# Side-chain replacements in a minibinder for an archaeal MmcQ/YjbR protein

Target, an MmcQ/YjbR family DNA-binding protein: MAPHQGSSQTPSDQLRELLLKLPGVMTGTRFGGEAFFFRKRFFCHFHPTRDHVFLETFVWNNVDAIVREVPGTIPHPEYGGYGWVRLPIDSEDAVSMGRQLIETTYRYLRTTKRISISREEFRAETLGLLSTKLPEIRVKVKESKKRKQIVVEALGVSDYEKADELLKKAIRILKGP

Starting binder, 63 residues: MADYYEVRLEDKETGDSVIYLFPAEDLSNKSFLDPEEAEAYKEAQRNGGEKYRLRIRKRRARR

Backbone model:
Amino acid sequence: MAPHQGSSQTPSDQLRELLLKLPGVMTGTRFGGEAFFFRKRFFCHFHPTRDHVFLETFVWNNVDAIVREVPGTIPHPEYGGYGWVRLPIDSEDAVSMGRQLIETTYRYLRTTKRISISREEFRAETLGLLSTKLPEIRVKVKESKKRKQIVVEALGVSDYEKADELLKKAIRILKGP
Amino acid sequence: MADYYEVRLEDKETGDSVIYLFPAEDLSNKSFLDPEEAEAYKEAQRNGGEKYRLRIRKRRARR
Repeated sequence: MAPHQGSSQTPSDQLRELLLKLPGVMTGTRFGGEAFFFRKRFFCHFHPTRDHVFLETFVWNNVDAIVREVPGTIPHPEYGGYGWVRLPIDSEDAVSMGRQLIETTYRYLRTTKRISISREEFRAETLGLLSTKLPEIRVKVKESKKRKQIVVEALGVSDYEKADELLKKAIRILKGP
Repeated sequence: MADYYEVRLEDKETGDSVIYLFPAEDLSNKSFLDPEEAEAYKEAQRNGGEKYRLRIRKRRARR
């Protein structure tokens, strides 16, 4: 058995080191391999193939922007429509682009905001107004049987203050008058 | 009259489920689903799901 050598500085080793230094990032397992999470959200993993090792990250509705901004990045072949991009990290030049991709992805993650409101505060009749009044944002609303709470999230926003503003507007709509 | 969708994803092994409440017109855009949610949705939708059951209800808000 030849375990990975911790002193080796492969491209994936360098990027893994970066990921683990990001505040709030934790490691876990997905798809039989090492995966990276922020606030329990899976957002990044390395996908080795016979020809390449890919850095794959979750960027919500920002796939097109990331492909323009980070050279070598493409939409994920299967999950691009679900917000994923991939970047081959086979060379030292790719490490620089991988750092940029990770930092940009992390900015989206840390600006994601969520709040719970009580079931009694939630006015279901206002859900339709979100798409009318806040058409530029994505707000995920979910309900758990265990907690009887509505979780509201502002997603895919790159600016922390803007995400906070959008969430406050969404909450005012969802709570009604 | 405001429409919304209740999307229930049920884990067939455990019986646990989560209900997602989608504003109208957002159900076709799946880029805001977390990766695990997206995989469960695809699996449940594509084949009737071996692991997950999907149920979608369209609701109208009352006055």

The site has two main parts. The binder's second strand runs along the target strand around Lys140. Its helix and the preceding loop meet an aromatic patch of target residues Phe42, Phe58, Tyr79, Tyr82 and Trp84, bordered by charged side chains.

All structures and binding outcomes here are predicted, and none has been measured. Each mutant is compared with the baseline, the best design so far.

## D34E

Binder loop residue Asp34 forms salt bridges with target Arg41 and Lys140. What does a longer acid do here?

The replacement is predicted to be neutral, and the baseline stays. Glu34 keeps both bridges and packs against Arg41, but it lies near target Glu153, whose like charge may offset the added contact.

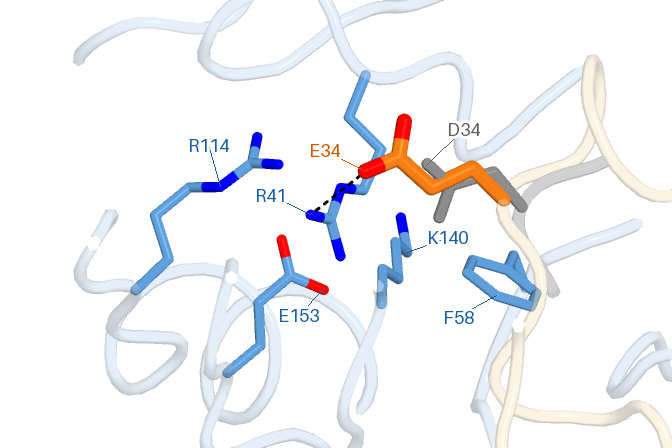
D34E, with the old side chain gray, the new one orange, and target residues including Arg41, Lys140 and Glu153 blue. Here and below, any dashes link polar atoms that lie close in one sampled model; the text counts only contacts that most of the models share.

## L21Y

Leu21, in the binder's second strand, rests on target Leu127. How does tyrosine compare?

It brings a predicted gain and enters the baseline. Tyr21 covers target Ala124, Leu127 and Gly128, with a backbone hydrogen bond to target Val139. Binder Ser17 and Arg62 add hydrogen bonds to target Glu143 and Glu125, respectively. The ring probably fills the space beside the target helix more fully.

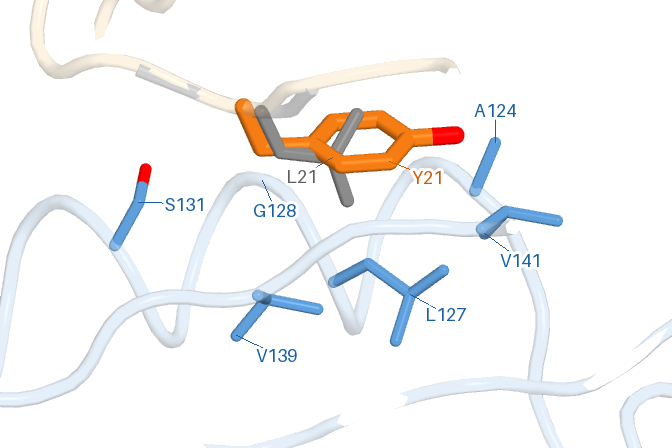
L21Y near target Ala124, Leu127, Gly128 and Val139, with the old binder laid onto the new pose.

## D26Q

Binder loop residue Asp26 has no lasting contact with the target. Does removing its charge matter?

The calculation shows little difference, so Asp26 stays. Gln26 only grazes target Pro135, which suggests a position at the fringe of the interface.

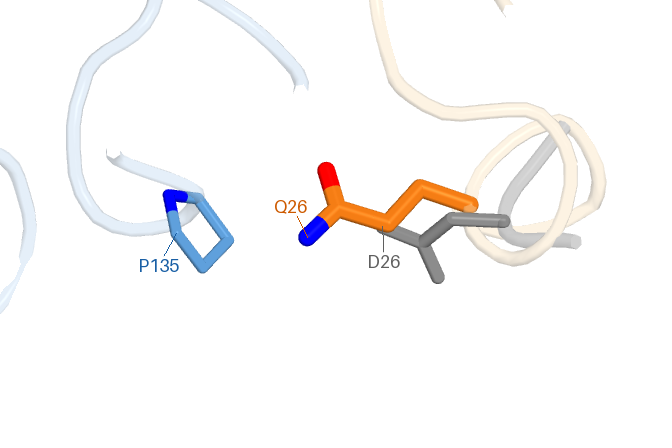
D26Q beside target Pro135.

## I19M

In the binder's second strand, Ile19 shares a backbone hydrogen bond with target Val141. What happens with methionine?

The predicted loss is large, and Ile19 is retained. The mutant cannot be placed reliably on the target, so its contacts are unknown. Isoleucine branches at its beta carbon, which favors an extended backbone, and unbranched methionine may support the strand pairing less well.

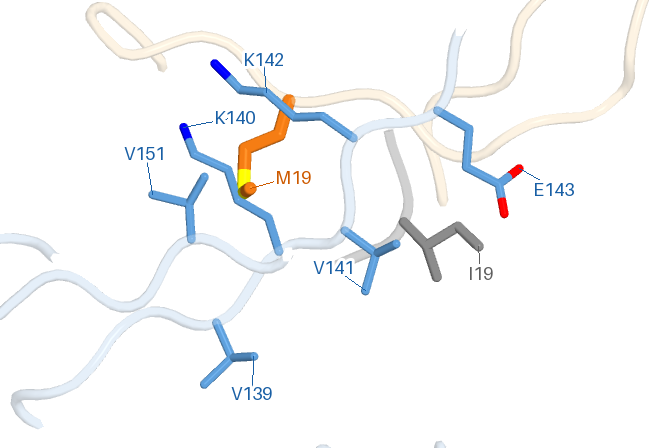
I19M laid onto the earlier pose, near target Val139, Val141 and Val151.

## Y4K+F32W

Tyr4, in the binder's first strand, touches target Gly128, while binder loop residue Phe32 lies against target Arg138. How do lysine and tryptophan fare together?

The pair is disfavored by the calculation and dropped. Both contacts persist, and Trp32 adds a backbone hydrogen bond to Arg138. However, binder Ala2, Ser17 and Tyr21 lose their respective contacts with target Thr132, Glu143 and Gly128. The strands may sit less snugly, though neither replacement can be blamed alone.

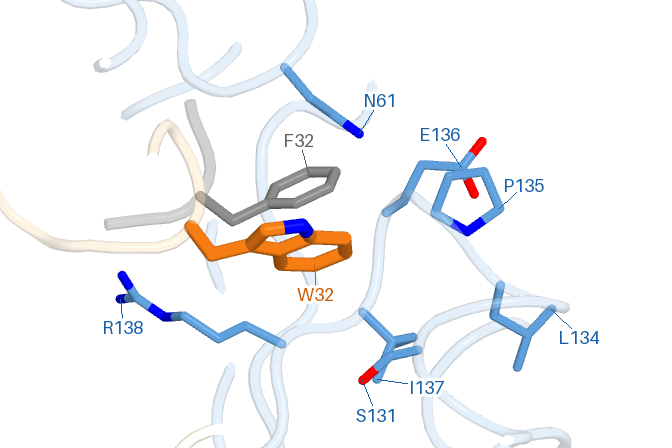
F32W with target residues including Asn61, Pro135 and Arg138.

## Y20T+K42I

Binder strand residue Tyr20 leans on target Lys140. In the binder helix, Lys42 touches target Tyr79 and Tyr82 and forms a salt bridge with target Glu78. What follows from replacing both?

Binding is predicted to weaken greatly, and the baseline stands. No dependable complex emerges. Isoleucine cannot form the salt bridge and threonine offers less surface than a ring, so either or both could be responsible.

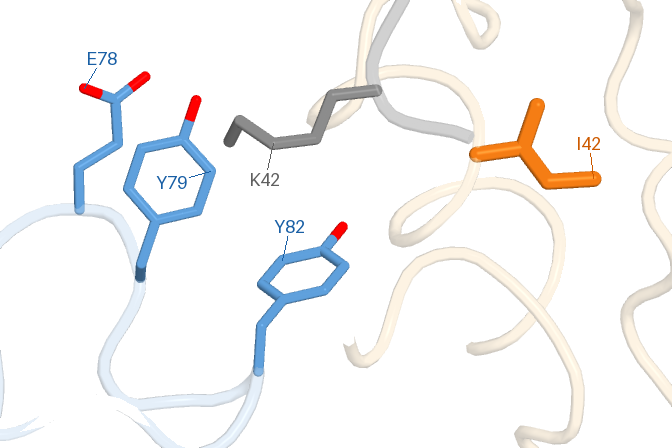
K42I laid onto the earlier pose, with target Glu78, Tyr79 and Tyr82.

## E39K

Binder helix residue Glu39 sits against target Phe31. What does reversing its charge do?

The reversal is predicted to be neutral and is not kept. Lys39 makes only faint contact with Phe31, and the sign of the charge seems unimportant beside this ring.

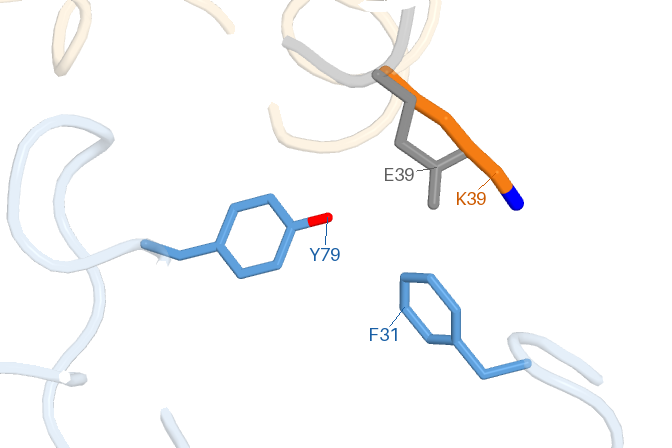
E39K near target Phe31 and Tyr79.

## F32D

Binder Phe32 lies along target Arg138. How does an acid compare with the ring next to this positive charge?

Aspartate is predicted to be deleterious, so Phe32 remains. Asp32 touches Arg138 without forming a salt bridge, although binder Asp34 gains one with target Arg114. A broad ring may suit the arginine's long side chain better than a short acid does.

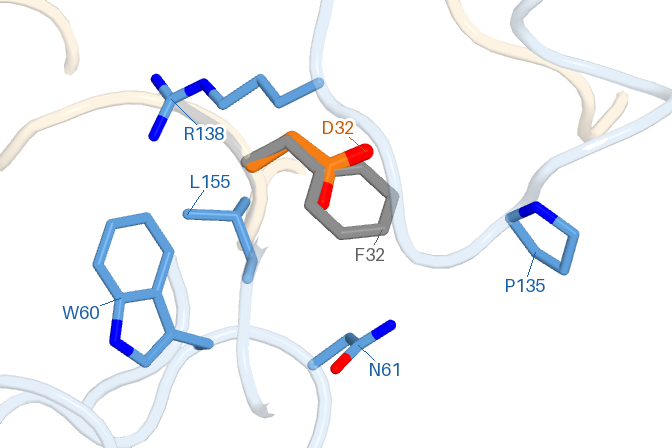
F32D with target residues including Trp60, Asn61 and Arg138.

## R46N

Arg46, in the binder helix, forms a salt bridge with target Glu78. What is the effect of asparagine?

The calculation strongly disfavors it, and Arg46 is kept. The mutant's position on the target is uncertain. Asparagine is short and uncharged, so losing the pairing with Glu78 is a plausible cause.

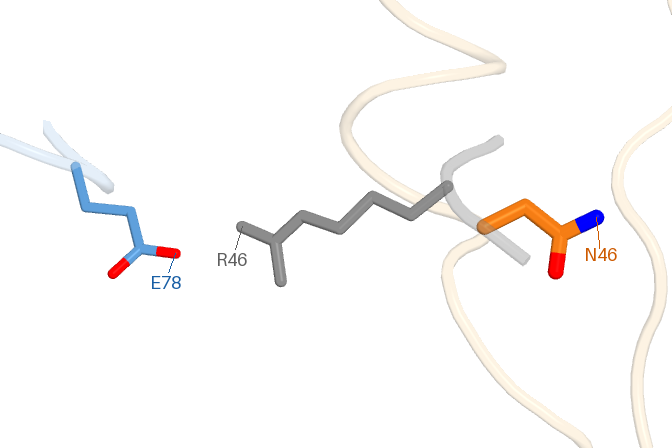
R46N laid onto the earlier pose, beside target Glu78.

## E36F

Binder helix residue Glu36 meets target Arg30 through both packing and a salt bridge. What changes with phenylalanine?

The result is a predicted loss, leaving the baseline as it is. Phe36 still touches Arg30, but the charge pairing is gone, which probably accounts for some of the cost. Binder Val18 also loses contact with target Lys142, as does binder Ser31 with the backbone of target Asn61.

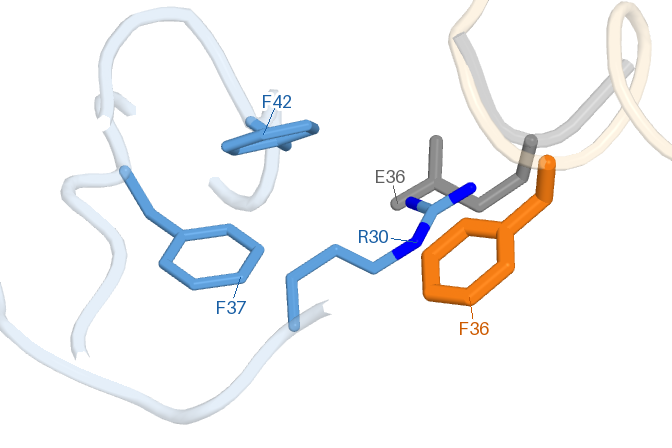
E36F with target Arg30, Phe37 and Phe42.

## Y20H

Binder Tyr20 rests against target Lys140. How does a smaller ring fare?

Histidine is predicted to strengthen binding and joins Tyr21 in the baseline. His20 keeps the Lys140 contact, binder Tyr21 gains packing against target Val139, and binder Asp34 gains a salt bridge with target Arg138. Binder Ser17 and Val18 lose contacts with target Glu143 and Lys142. The smaller ring may let the strand settle differently, but this mixed exchange gives no clear explanation.

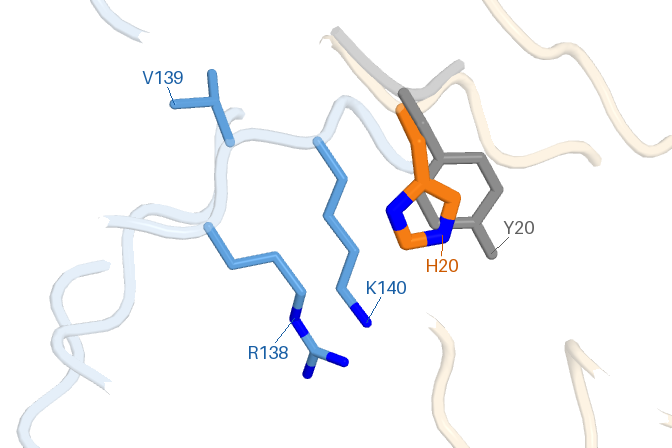
Y20H beside target Arg138, Val139 and Lys140.

## F22V

Phe22, in the binder's second strand, just brushes target Ser131. Does valine make a difference?

Valine is predicted to be beneficial and is carried forward. It touches Ser131 just as lightly, so the contacts do not explain the result. Its preference for strands may contribute.

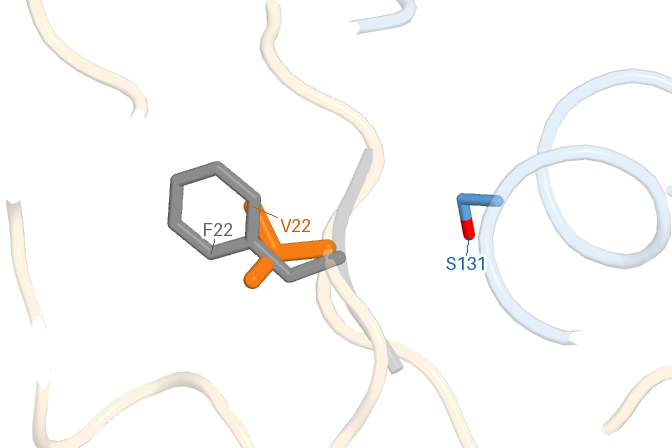
F22V beside target Ser131.

## A38E

Binder helix residue Ala38 touches target Tyr82. What does a longer, charged side chain do?

There is no clear predicted gain or loss, and Ala38 stays. Glu38 reaches target Tyr79, Tyr82 and Trp84, hydrogen bonding to the last. Meanwhile, binder Ser31 loses its hydrogen bond to target Asn61, and binder Glu36 its salt bridge with target Arg30. These changes may cancel out.

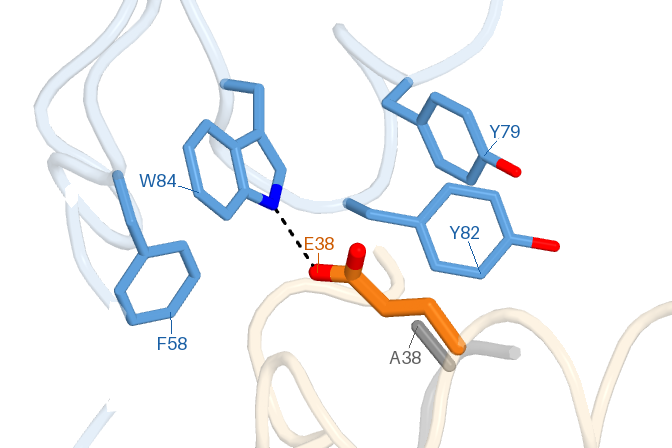
A38E among target Phe58, Tyr79, Tyr82 and Trp84.

## I19Q

Binder Ile19 pairs through its backbone with target Val141. How does polar glutamine fare in this strand?

It is predicted to be highly deleterious and is set aside. No trustworthy placement is found. Glutamine, like methionine, is long and lacks a beta branch, suggesting that shape matters here even though the hydrogen bond belongs to the backbone.

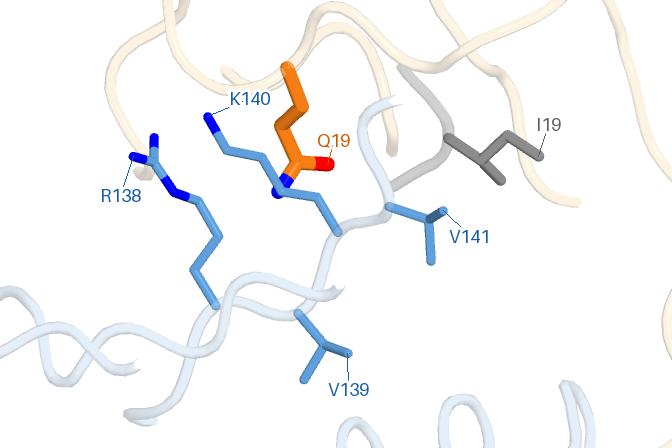
I19Q laid onto the earlier pose, along target Arg138 to Val141.

## A38F

The methyl group of binder Ala38 sits by target Tyr82. What happens with an aromatic ring in its place?

Phenylalanine is predicted to weaken binding, so alanine remains. Phe38 contacts target Tyr79 and Tyr82. Binder Glu39 loses its hydrogen bond to Tyr79, while binder Lys42 gains one but leaves Tyr82. The rigid ring may disturb its neighbors more than flexible glutamate does.

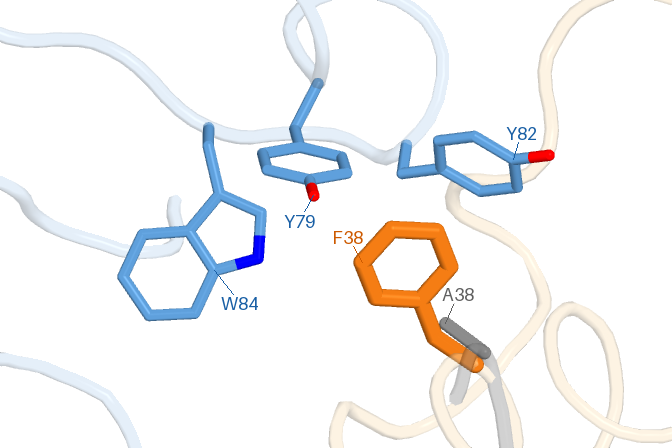
A38F with target Tyr79, Tyr82 and Trp84.

## R60H

Arg60, in the binder's third strand, has no consistent partner on the target. Does histidine change anything?

The calculation is indifferent, and the baseline holds. His60 finds no regular partner either, as expected for a position outside the interface.

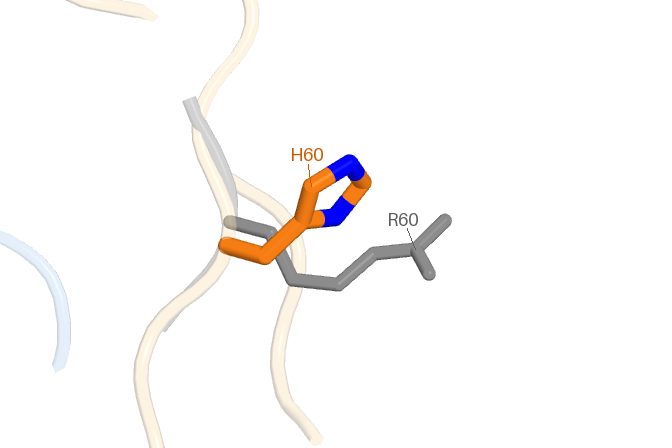
R60H, with no target residue close enough to draw.

## I19T+E39F

Binder Ile19 pairs with target Val141, while binder Glu39 touches target Phe31 and Tyr79 and hydrogen bonds to the latter. How do threonine and phenylalanine fare together?

The pair is favored by the calculation, and both enter the baseline. Thr19 preserves the backbone pairing, perhaps because it is beta-branched like isoleucine. Phe39 gives up the hydrogen bond but nestles against target Phe31, Phe42 and Tyr79, plausibly burying more nonpolar surface. The two contributions cannot be separated.

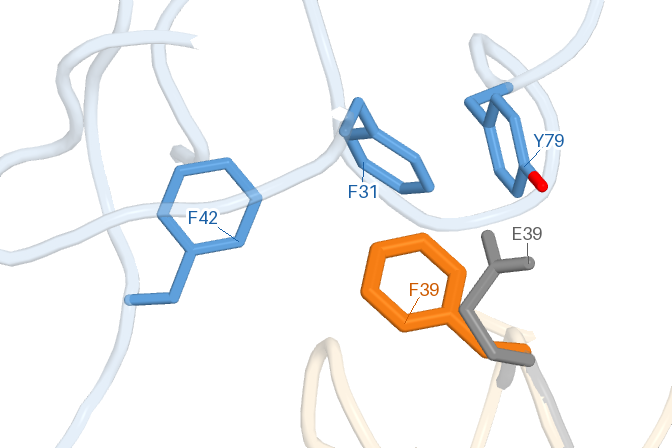
E39F among target Phe31, Phe42 and Tyr79.

## S31L

Binder loop residue Ser31 touches target Trp60 and hydrogen bonds to the backbone of target Asn61. What does leucine do here?

It gives a predicted loss and is not adopted. Leu31 lacks the hydroxyl and merely skims target Tyr82. Binder Phe32 gains contact with Asn61, but binder Lys30 loses target Gly81 and Tyr82, and binder Phe39 loses target Phe42. Serine probably helps hold the loop in place.

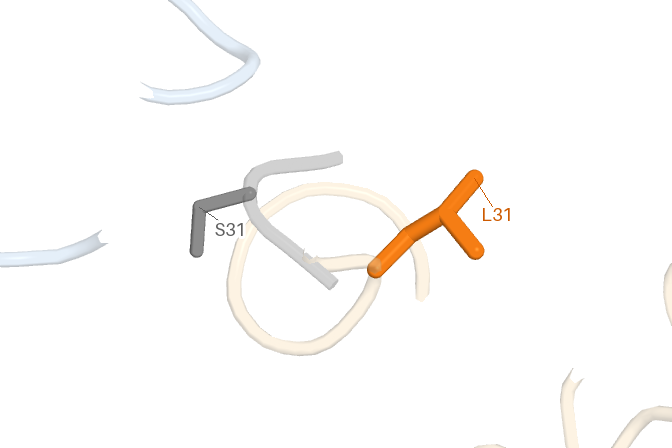
S31L, with the old binder laid onto the new pose and no target residue close enough to draw.

## R62M

Arg62, near the binder's end, hydrogen bonds through its backbone to target Glu125. What is the effect of methionine?

The replacement is predicted to be neutral, and Arg62 stays. Met62 makes the same backbone bond, so the side chain appears to matter little.

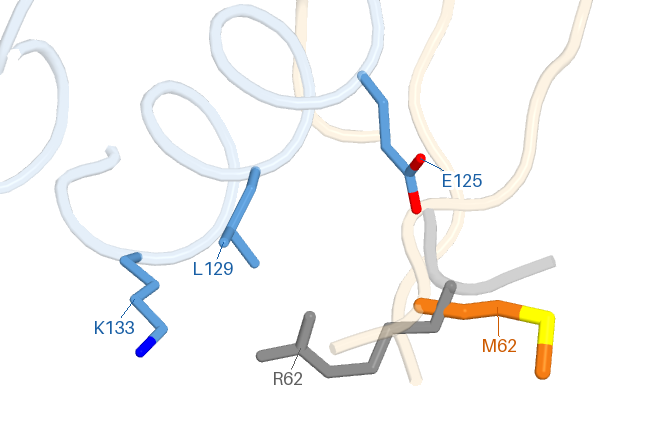
R62M near target Glu125, Leu129 and Lys133.

## What this target wants from a binder

The best design carries I19T+Y20H+L21Y+F22V+E39F. It shows a large predicted gain over the start, and its interface is modelled with confidence.

Its sequence: MADYYEVRLEDKETGDSVTHYVPAEDLSNKSFLDPEEAFAYKEAQRNGGEKYRLRIRKRRARR

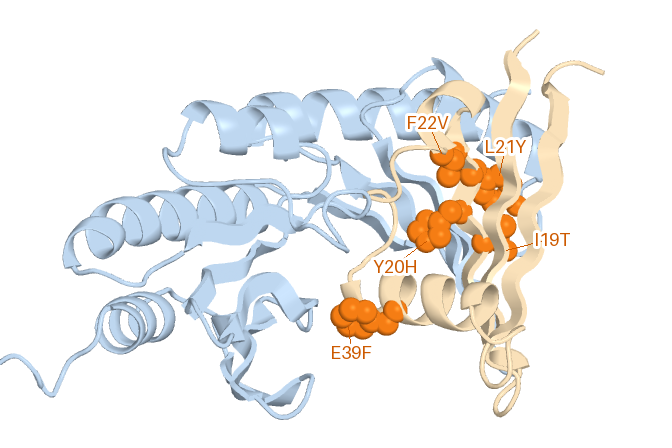
The final complex, with the target pale blue, the binder pale orange, and side chains that differ from the start as orange spheres.

The predictions favor a binder strand whose residues 17, 19 and 21 pair with the backbone of target Glu143, Val141 and Val139. Along it, they prefer beta-branched isoleucine or threonine at 19, histidine at 20, valine at 22, and tyrosine at 21 to reach the target helix.

On the target's aromatic patch, the favored design places Pro35, a small Ala38 and Phe39, although Phe39 is assessed only alongside Thr19. Complementary charges surround this patch: binder Asp34, Glu36 and Glu37 face target Arg41, Arg30 and Lys140, while binder Lys42 and Arg46 offer positive charge to target Glu78. In the binder loop, the calculation prefers small, polar Ser31 and aromatic Phe32.

The predictions argue against long side chains without a beta branch at binder position 19, leucine at 31, aspartate at 32, phenylalanine at 36 or 38, and a short neutral residue at 46. The replacements tried at peripheral positions 26, 60 and 62 make little predicted difference.